# Nanobody mutants against a thioredoxin-dependent peroxiredoxin

The target was a thioredoxin-dependent peroxiredoxin from the Bacteroidota/Chlorobiota group.

Target sequence: MKISIGMTIPEFSLQNQTGECVYSSSFYGKKTVLFFYPKDDTFLCTKEACSFRDHYQEFIKHNIQVIGISSDSMDSHQSFIKKNSLPYPLLSDESSKVREIMGIPNGLFGLLPGRVTFCIDEHGIIKYIFNSSFSADNHVNEALRVFDII

Starting nanobody, numbered sequentially along the chain: EVQLLESGGGLVQPGGSLRLSCAASGRTSNINAMGWFRQAPGKGREFVATIVWSTGRTYYGDSVKGRFTISRDNSKNTAYLQMNSLRAEDTAVYYCAAETKVYYYRGSFDYDYYWGQGTQVTVSS

Predicted complex (target, then binder):
Amino acid sequence: MKISIGMTIPEFSLQNQTGECVYSSSFYGKKTVLFFYPKDDTFLCTKEACSFRDHYQEFIKHNIQVIGISSDSMDSHQSFIKKNSLPYPLLSDESSKVREIMGIPNGLFGLLPGRVTFCIDEHGIIKYIFNSSFSADNHVNEALRVFDII
Amino acid sequence: EVQLLESGGGLVQPGGSLRLSCAASGRTSNINAMGWFRQAPGKGREFVATIVWSTGRTYYGDSVKGRFTISRDNSKNTAYLQMNSLRAEDTAVYYCAAETKVYYYRGSFDYDYYWGQGTQVTVSS
Repeated sequence: MKISIGMTIPEFSLQNQTGECVYSSSFYGKKTVLFFYPKDDTFLCTKEACSFRDHYQEFIKHNIQVIGISSDSMDSHQSFIKKNSLPYPLLSDESSKVREIMGIPNGLFGLLPGRVTFCIDEHGIIKYIFNSSFSADNHVNEALRVFDII
Repeated sequence: EVQLLESGGGLVQPGGSLRLSCAASGRTSNINAMGWFRQAPGKGREFVATIVWSTGRTYYGDSVKGRFTISRDNSKNTAYLQMNSLRAEDTAVYYCAAETKVYYYRGSFDYDYYWGQGTQVTVSS
């Protein structure tokens, strides 16, 4: 099934950088920016993660949680978080099953996992889907616009 | 509804060079990337190179890294593959490919792929 605006976020669970399980059911009651990025420690992924970090207080002020997902390991995420002082969790989708559940296509002829941001309201409803493989800053700006921060 | 026309193939000696061209026509405004693949007799299709259409960023297969260069001319909707230091192993039919983005109602998306008919490159020892 193709994921679209107006659908409820599918059920999933993934481990964060410290091995704790995060369930999509825990998103209810909160607004969530869920961003999928291709890979830790690459230029655009670092720029995107740091842009979310730099705007993190704006998200928190409006009761919006930020969660990143990639297929990297927990150890890679720990290093990426420490290196860039990221204040939000990164979830490990090593099997890429959650990426498939969320309907994220691979770009560049299958070479790169897609870069997609979901904006999810407090009822678990997907309000916006932004796909841009090469516009890291636009992911943050679109999330801010969807939740009426800018 | 993107159409791709390859040109520039031919016969060349080992160590020689060829330049392939791929002209795109039709609804080219949706092109996200263009690339080259190749298929040698009795083998599957192998990734050669791709270029991101908006930024010009390039990616290469390990077997051609350092010898081949992909480039583009956005004004002509054309991708190029400069092939240097050619080897017998580079003999194949080379296919141009275009990746386009398709947005569906309510913000979901997918990719469509278009392929040229191929151009033969033969590196004769």

All structures and outcomes here come from computational predictions, with nothing measured experimentally.

## 1. N32F, T55G, G107A, S108D

With the swaps N32F, T55G, G107A and S108D, the nanobody ranked better than the starting design. In CDR1, N32 had only grazed target L108, whereas F32 lay against target L108, S133 and F134, a largely hydrophobic patch suited to an aromatic ring. In CDR3, G107 had brushed target I129; A107 met target F130 and formed a backbone-to-backbone hydrogen bond with N131 on the same strand. D108 replaced the faint contacts of serine with a salt bridge to target K2 and packing against I129. Position 55 in CDR2 made no lasting contact either way.

Nearby, binder F109 gained a backbone hydrogen bond to target N131 but left P105 and V116. No swap could be credited alone, and all four were carried forward as the parent sequence.

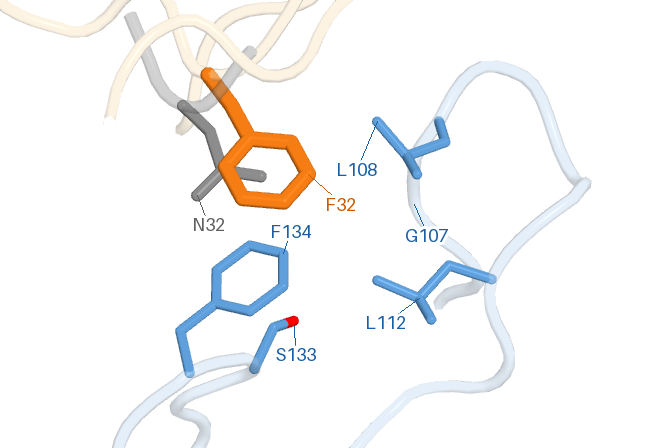
N32F near target L108, S133 and F134, with the old side chain in gray, the new one in orange and target residues in blue. Here and below, any dashes link polar atoms that lie close in one sampled model; the text goes by what most predictions agree on, which may be fewer bonds.

## 2. A33W, M34V, Y59H, F109H

Predicted affinity fell sharply when A33W, M34V, Y59H and F109H were combined. No reliable binding pose emerged, so the new contacts were unknown. In the parent sequence, A33 and M34 of CDR1 sat at the fringe of target F109, where tryptophan may have been too bulky. Y59 in CDR2 had rested against target L108 and L111, and binder F109 in CDR3 against target N131. Histidine would offer both sites a smaller, more polar ring. The mutant was dropped.

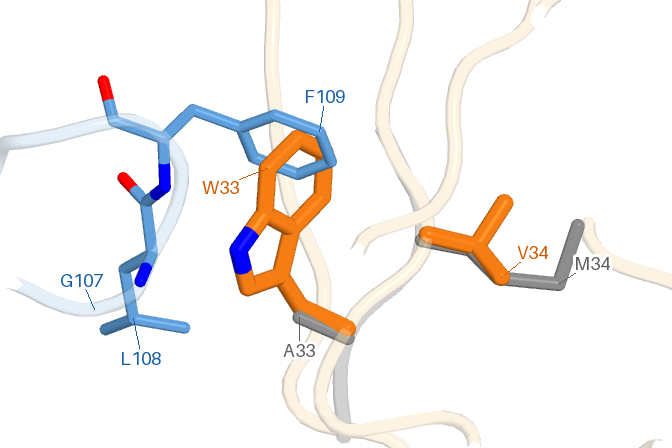
A33W and M34V near target G107, L108 and F109, with the mutant laid onto the parent's pose.

## 3. V52W, E99M, Y113N

The mutant carrying V52W, E99M and Y113N ranked far worse and could not be placed confidently on the target. E99 in CDR3 had lain along target G107, L108 and F109, hydrogen bonding to the backbone of the latter two. Methionine cannot replace a carboxylate as a strong acceptor for backbone NH groups. Asparagine at 113, also in CDR3, removed a ring that had touched target F109, while tryptophan may have crowded the space V52 of CDR2 occupied beside target L108 and F134. The parent sequence stayed.

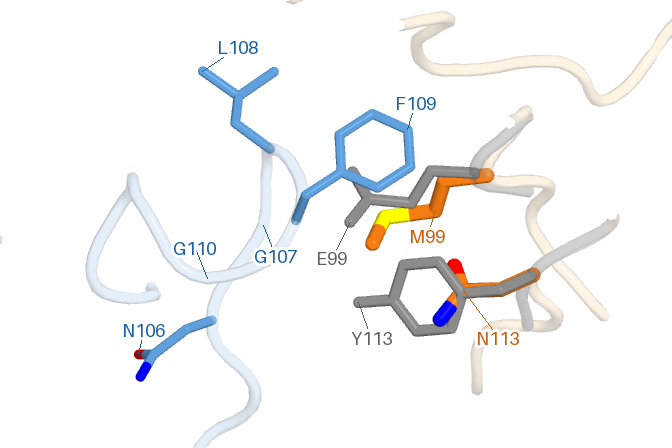
E99M and Y113N beside the target segment N106 to G110, with the mutant superimposed on the parent's pose.

## 4. F32R, V52P, Y59F, F109K

F32R, V52P, Y59F and F109K together brought a large fall in predicted affinity. The modelled pose was too uncertain to interpret. F32 and V52 had shared target L108 and F134, a greasy surface that probably suited arginine poorly, and proline could have distorted CDR2. Y59F removed only a hydroxyl near target L108 and L111, while F109K put a charge where a ring had met target N131. None of the swaps was kept.

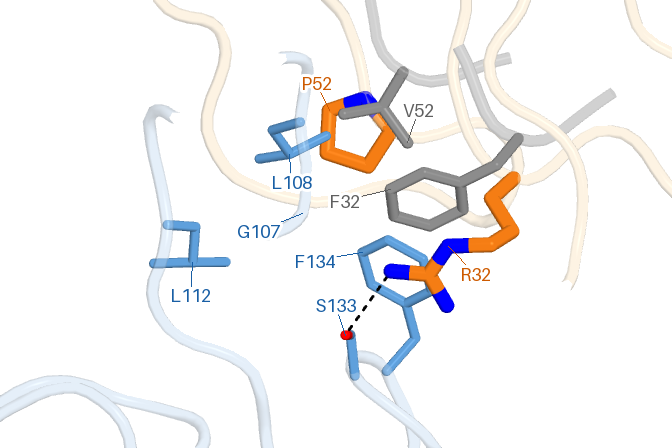
F32R and V52P with target L108, L112, S133 and F134.

## 5. Y59I, Y104L, F109L

A mutant with Y59I, Y104L and F109L ranked worse than the parent sequence. Its pose shifted. I59 retained target L111 but lost L108. In CDR3, Y104 had leaned on target K2, whereas L104 only skimmed target I129, F130 and N131. Binder L109 touched target P105, V116 and I129, giving up the contact and backbone hydrogen bond that phenylalanine had made with N131.

Binder A107 also lost target F130 and its hydrogen bond to N131, and V52 lost target F134. New contacts from binder T50, K101 and V102 apparently did not make up for the loosened hold on the strand. The parent sequence was retained.

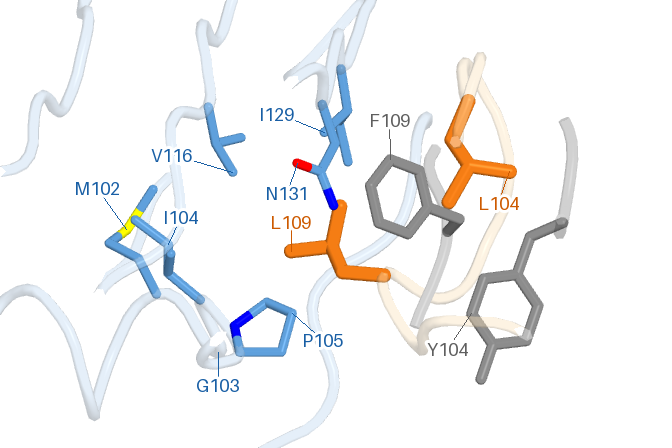
F109L and Y104L near target P105, V116, I129 and N131.

## 6. F32N, G55T, R106T, A107G

Predicted affinity dropped steeply with F32N, G55T, R106T and A107G. No dependable pose was found. Three swaps restored starting residues, removing the ring that met target L108, S133 and F134, the alanine beside target F130 and N131, and the glycine at noncontacting position 55. The fourth replaced R106 of CDR3, which had touched target Y128. Since the starting design had a pose with N32, T55 and G107, those residues alone did not explain the size of the loss. The mutant was set aside.

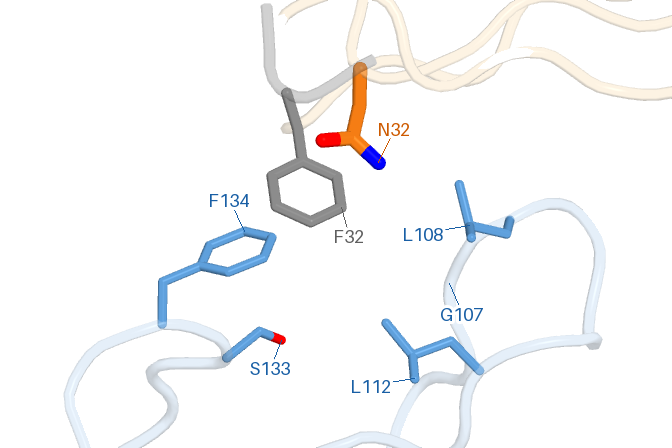
F32N next to target L108, S133 and F134.

## 7. Y104G, R106F, A107I, Y111K

Four CDR3 swaps, Y104G, R106F, A107I and Y111K, left the nanobody ranking far worse, without a credible placement. Y111 had spread across target P105, N106 and G107, a stretch of loop that a flexible lysine might cover less well than a flat ring. Branched isoleucine may have hindered the close backbone approach that A107 made to target N131. The swaps at 104 and 106 also replaced side chains that had touched target K2 and Y128, respectively. The parent sequence was unchanged.

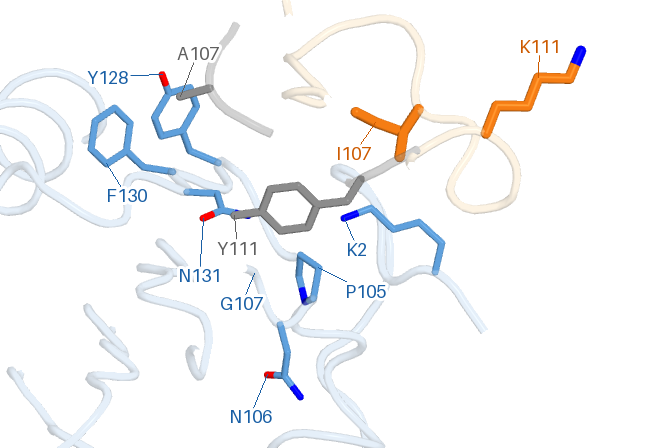
A107I and Y111K near target P105, N106, G107, F130 and N131, with the mutant overlaid on the parent's pose.

## 8. A33L, Y59W, R106S

Combining A33L, Y59W and R106S lowered predicted affinity greatly and left the binding mode unresolved. A33 had been close to target L108 and F109, and Y59 had covered target L108 and L111. Both replacements were hydrophobic but larger, so crowding around that loop was a plausible cause. Serine also removed the long side chain that had reached target Y128. These swaps were discarded.

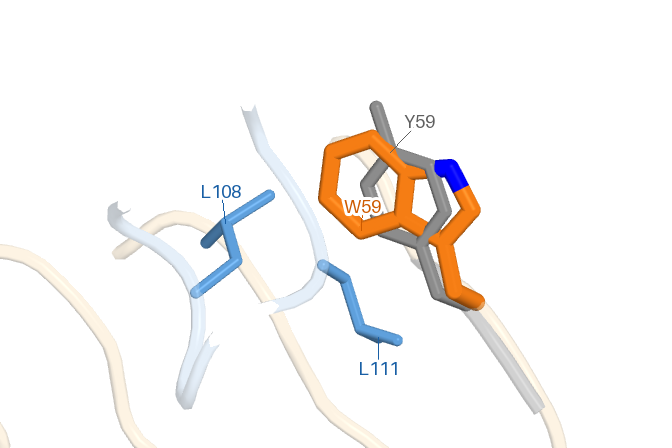
Y59W beside target L108 and L111, with the mutant placed in the parent's pose.

## 9. F32Y, Y104R, R106P

With F32Y, Y104R and R106P, predicted affinity was essentially unchanged. Y32 kept target L108 but lost S133 and F134, and binder V52 lost F134 too. P106 gave up the contact with target Y128. R104 touched target K2, as tyrosine had, and added hydrogen bonds to target S4 and the backbone of I3, although it brought two positive charges close together. The salt bridge to K2 passed from binder D108 to D110. Gains and losses seemed to cancel, and the parent sequence remained.

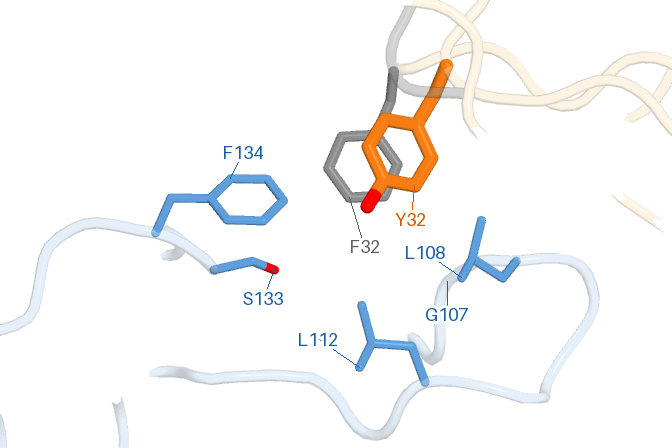
F32Y shown with target L108, S133 and F134.

## 10. F32Y, Y105S, R106P

The combination of F32Y, Y105S and R106P ranked worse. Again Y32 held only target L108, and V52 lost target F134, suggesting that the added hydroxyl fitted this patch poorly. In CDR3, Y105 had touched target I5 and Y128, and R106 had touched Y128; neither S105 nor P106 made a stable contact. Binder D108 also slipped off target I129. No new contacts offset these losses, and the mutant was not carried forward.

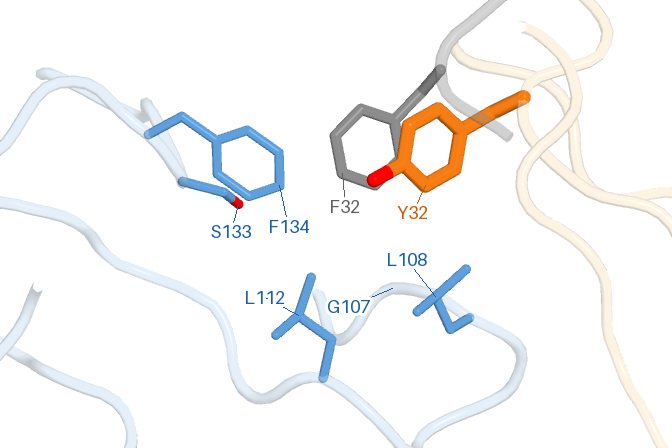
F32Y and the surrounding target residues G107, L108, L112, S133 and F134.

## 11. Y104V, Y105S, R106P

Y104V, Y105S and R106P produced a large rise in predicted affinity. V104 only grazed target K2, where tyrosine had rested, and S105 and P106 gave up the contacts with target I5 and Y128. The gains appeared next door: binder A107 now reached target Y128, and D108 added packing and a hydrogen bond with target N131.

Smaller side chains and a rigid proline may have let CDR3 settle against the strand. Mutant 10 shared S105 and P106 yet ranked worse, so any benefit from them depended on having V104, keeping F32, or both. This mutant became the parent sequence.

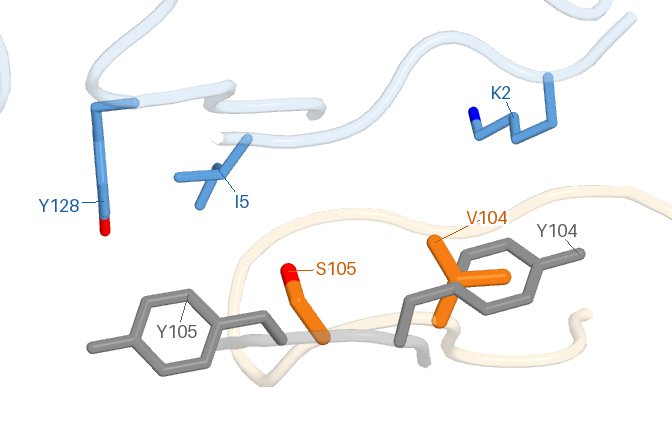
Y105S and Y104V near target K2, I5 and Y128.

## 12. A33F, A98K, D108Y, D110L

Against the new parent sequence, A33F, A98K, D108Y and D110L ranked far worse. The prediction gave no trustworthy pose. Tyrosine could not reproduce the salt bridge from D108 to target K2, and it may have disrupted the contacts with target I129 and N131. D110L removed another CDR3 acid on the edge of K2. A33F and, in CDR3, A98K added bulk or charge where alanines had lightly touched target F109. Nothing was carried forward.

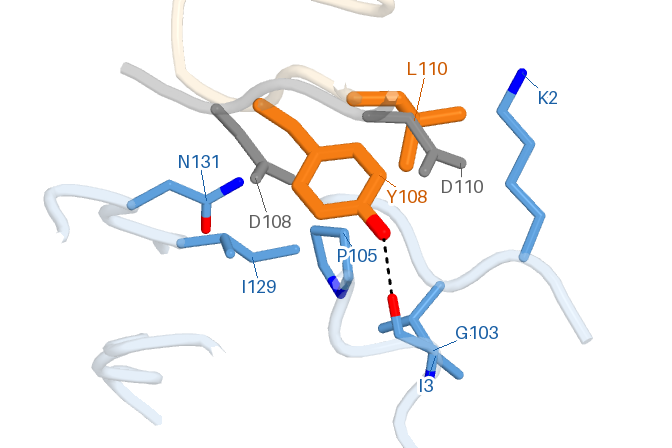
D108Y and D110L with target K2, P105, I129 and N131.

## 13. F32M, A33I, Y111L

Predicted affinity was far lower for F32M, A33I and Y111L, and the nanobody had no well-defined position on the target. F32 had covered target L108 and F134, and Y111 had covered target P105 through G107. The replacements were hydrophobic, so ring shape may have mattered at these sites. Alternatively, isoleucine may have been too large for position 33, beside target L108 and F109. The parent sequence stood.

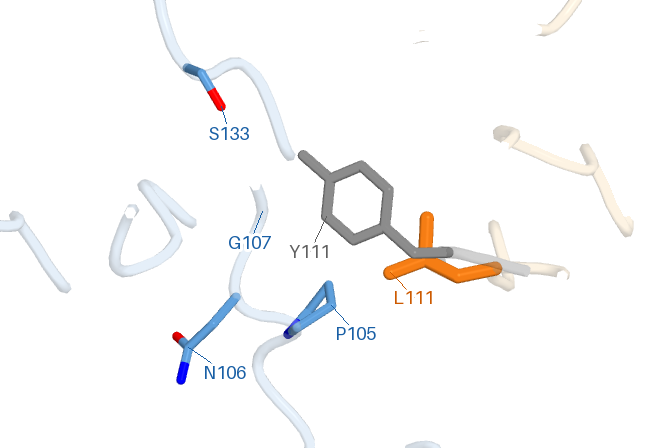
Y111L near target P105, N106, G107 and S133, with the mutant aligned to the parent's pose.

## 14. A98V, E99K, D108T, D110L

Swapping in A98V, E99K, D108T and D110L gave a far worse ranking and no convincing complex. Three acids disappeared from CDR3. Lysine could not accept the hydrogen bonds that E99 had made with the backbone of target L108 and F109, and neither T108 nor L110 could balance the charge of target K2. V98 added a branch at the margin of target F109. The mutant was dropped.

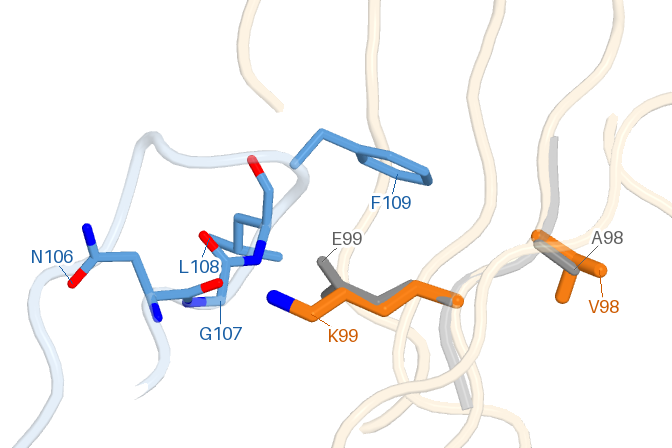
E99K and A98V beside target N106, G107, L108 and F109, with the mutant laid over the parent's pose.

## 15. T50W, E99L, F109L, Y113M

T50W, E99L, F109L and Y113M sent predicted affinity down sharply. The pose could not be established. T50 in CDR2 and Y113 had both touched target F109, which tryptophan might crowd and methionine might cover less well. Leucine at 99 could not hydrogen bond to the target loop through its side chain. Binder F109 had lain against target N131, with backbone hydrogen bonds to N131 and K2; leucine could have disturbed these, as it had the N131 bond in mutant 5. The parent sequence was kept.

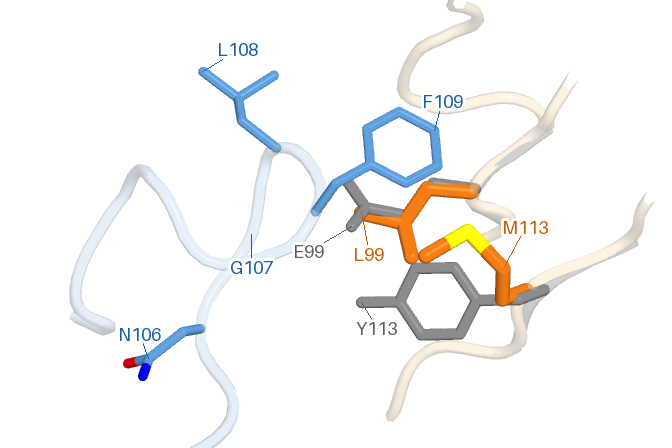
E99L and Y113M near target N106 to F109, with the mutant superimposed on the parent's pose.

## What the predictions favor

Mutant 11 was the best design overall, carrying N32F, T55G, Y104V, Y105S, R106P, G107A and S108D. It ranked far better than the start, with moderate confidence in its predicted interface.

Final sequence: EVQLLESGGGLVQPGGSLRLSCAASGRTSNIFAMGWFRQAPGKGREFVATIVWSGGRTYYGDSVKGRFTISRDNSKNTAYLQMNSLRAEDTAVYYCAAETKVYVSPADFDYDYYWGQGTQVTVSS

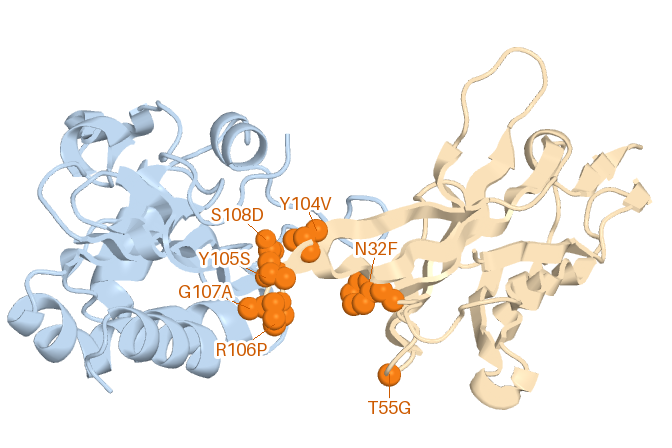
The final complex, with the target in pale blue, the nanobody in pale orange and side chains that differ from the start as orange spheres.

The predictions favored a snug, mostly hydrophobic surround for the target loop containing L108, F109 and L111. Binder F32, V52 and Y59 met target L108, with F32 also reaching F134. Binder T50, A97, Y113 and framework F37 surrounded target F109, while framework F47 met L111. The carboxylate of binder E99 held the loop's backbone, and the ring of Y111 covered target P105 through G107.

Along the target strand from Y128 to N131, the favored arrangement was a small alanine at binder 107 for backbone pairing, an aspartate at 108 for target K2 and N131, and a phenylalanine at 109 against N131. Compact V104, S105 and P106 accompanied the best result while making little contact themselves.

The predictions disfavored mutants that enlarged binder A33, put tryptophan at 50, 52 or 59, removed the acids at 99 or 108, or replaced the rings at 32, 109 or 111. Every swap was tested alongside others, so these preferences remain inferences about individual positions.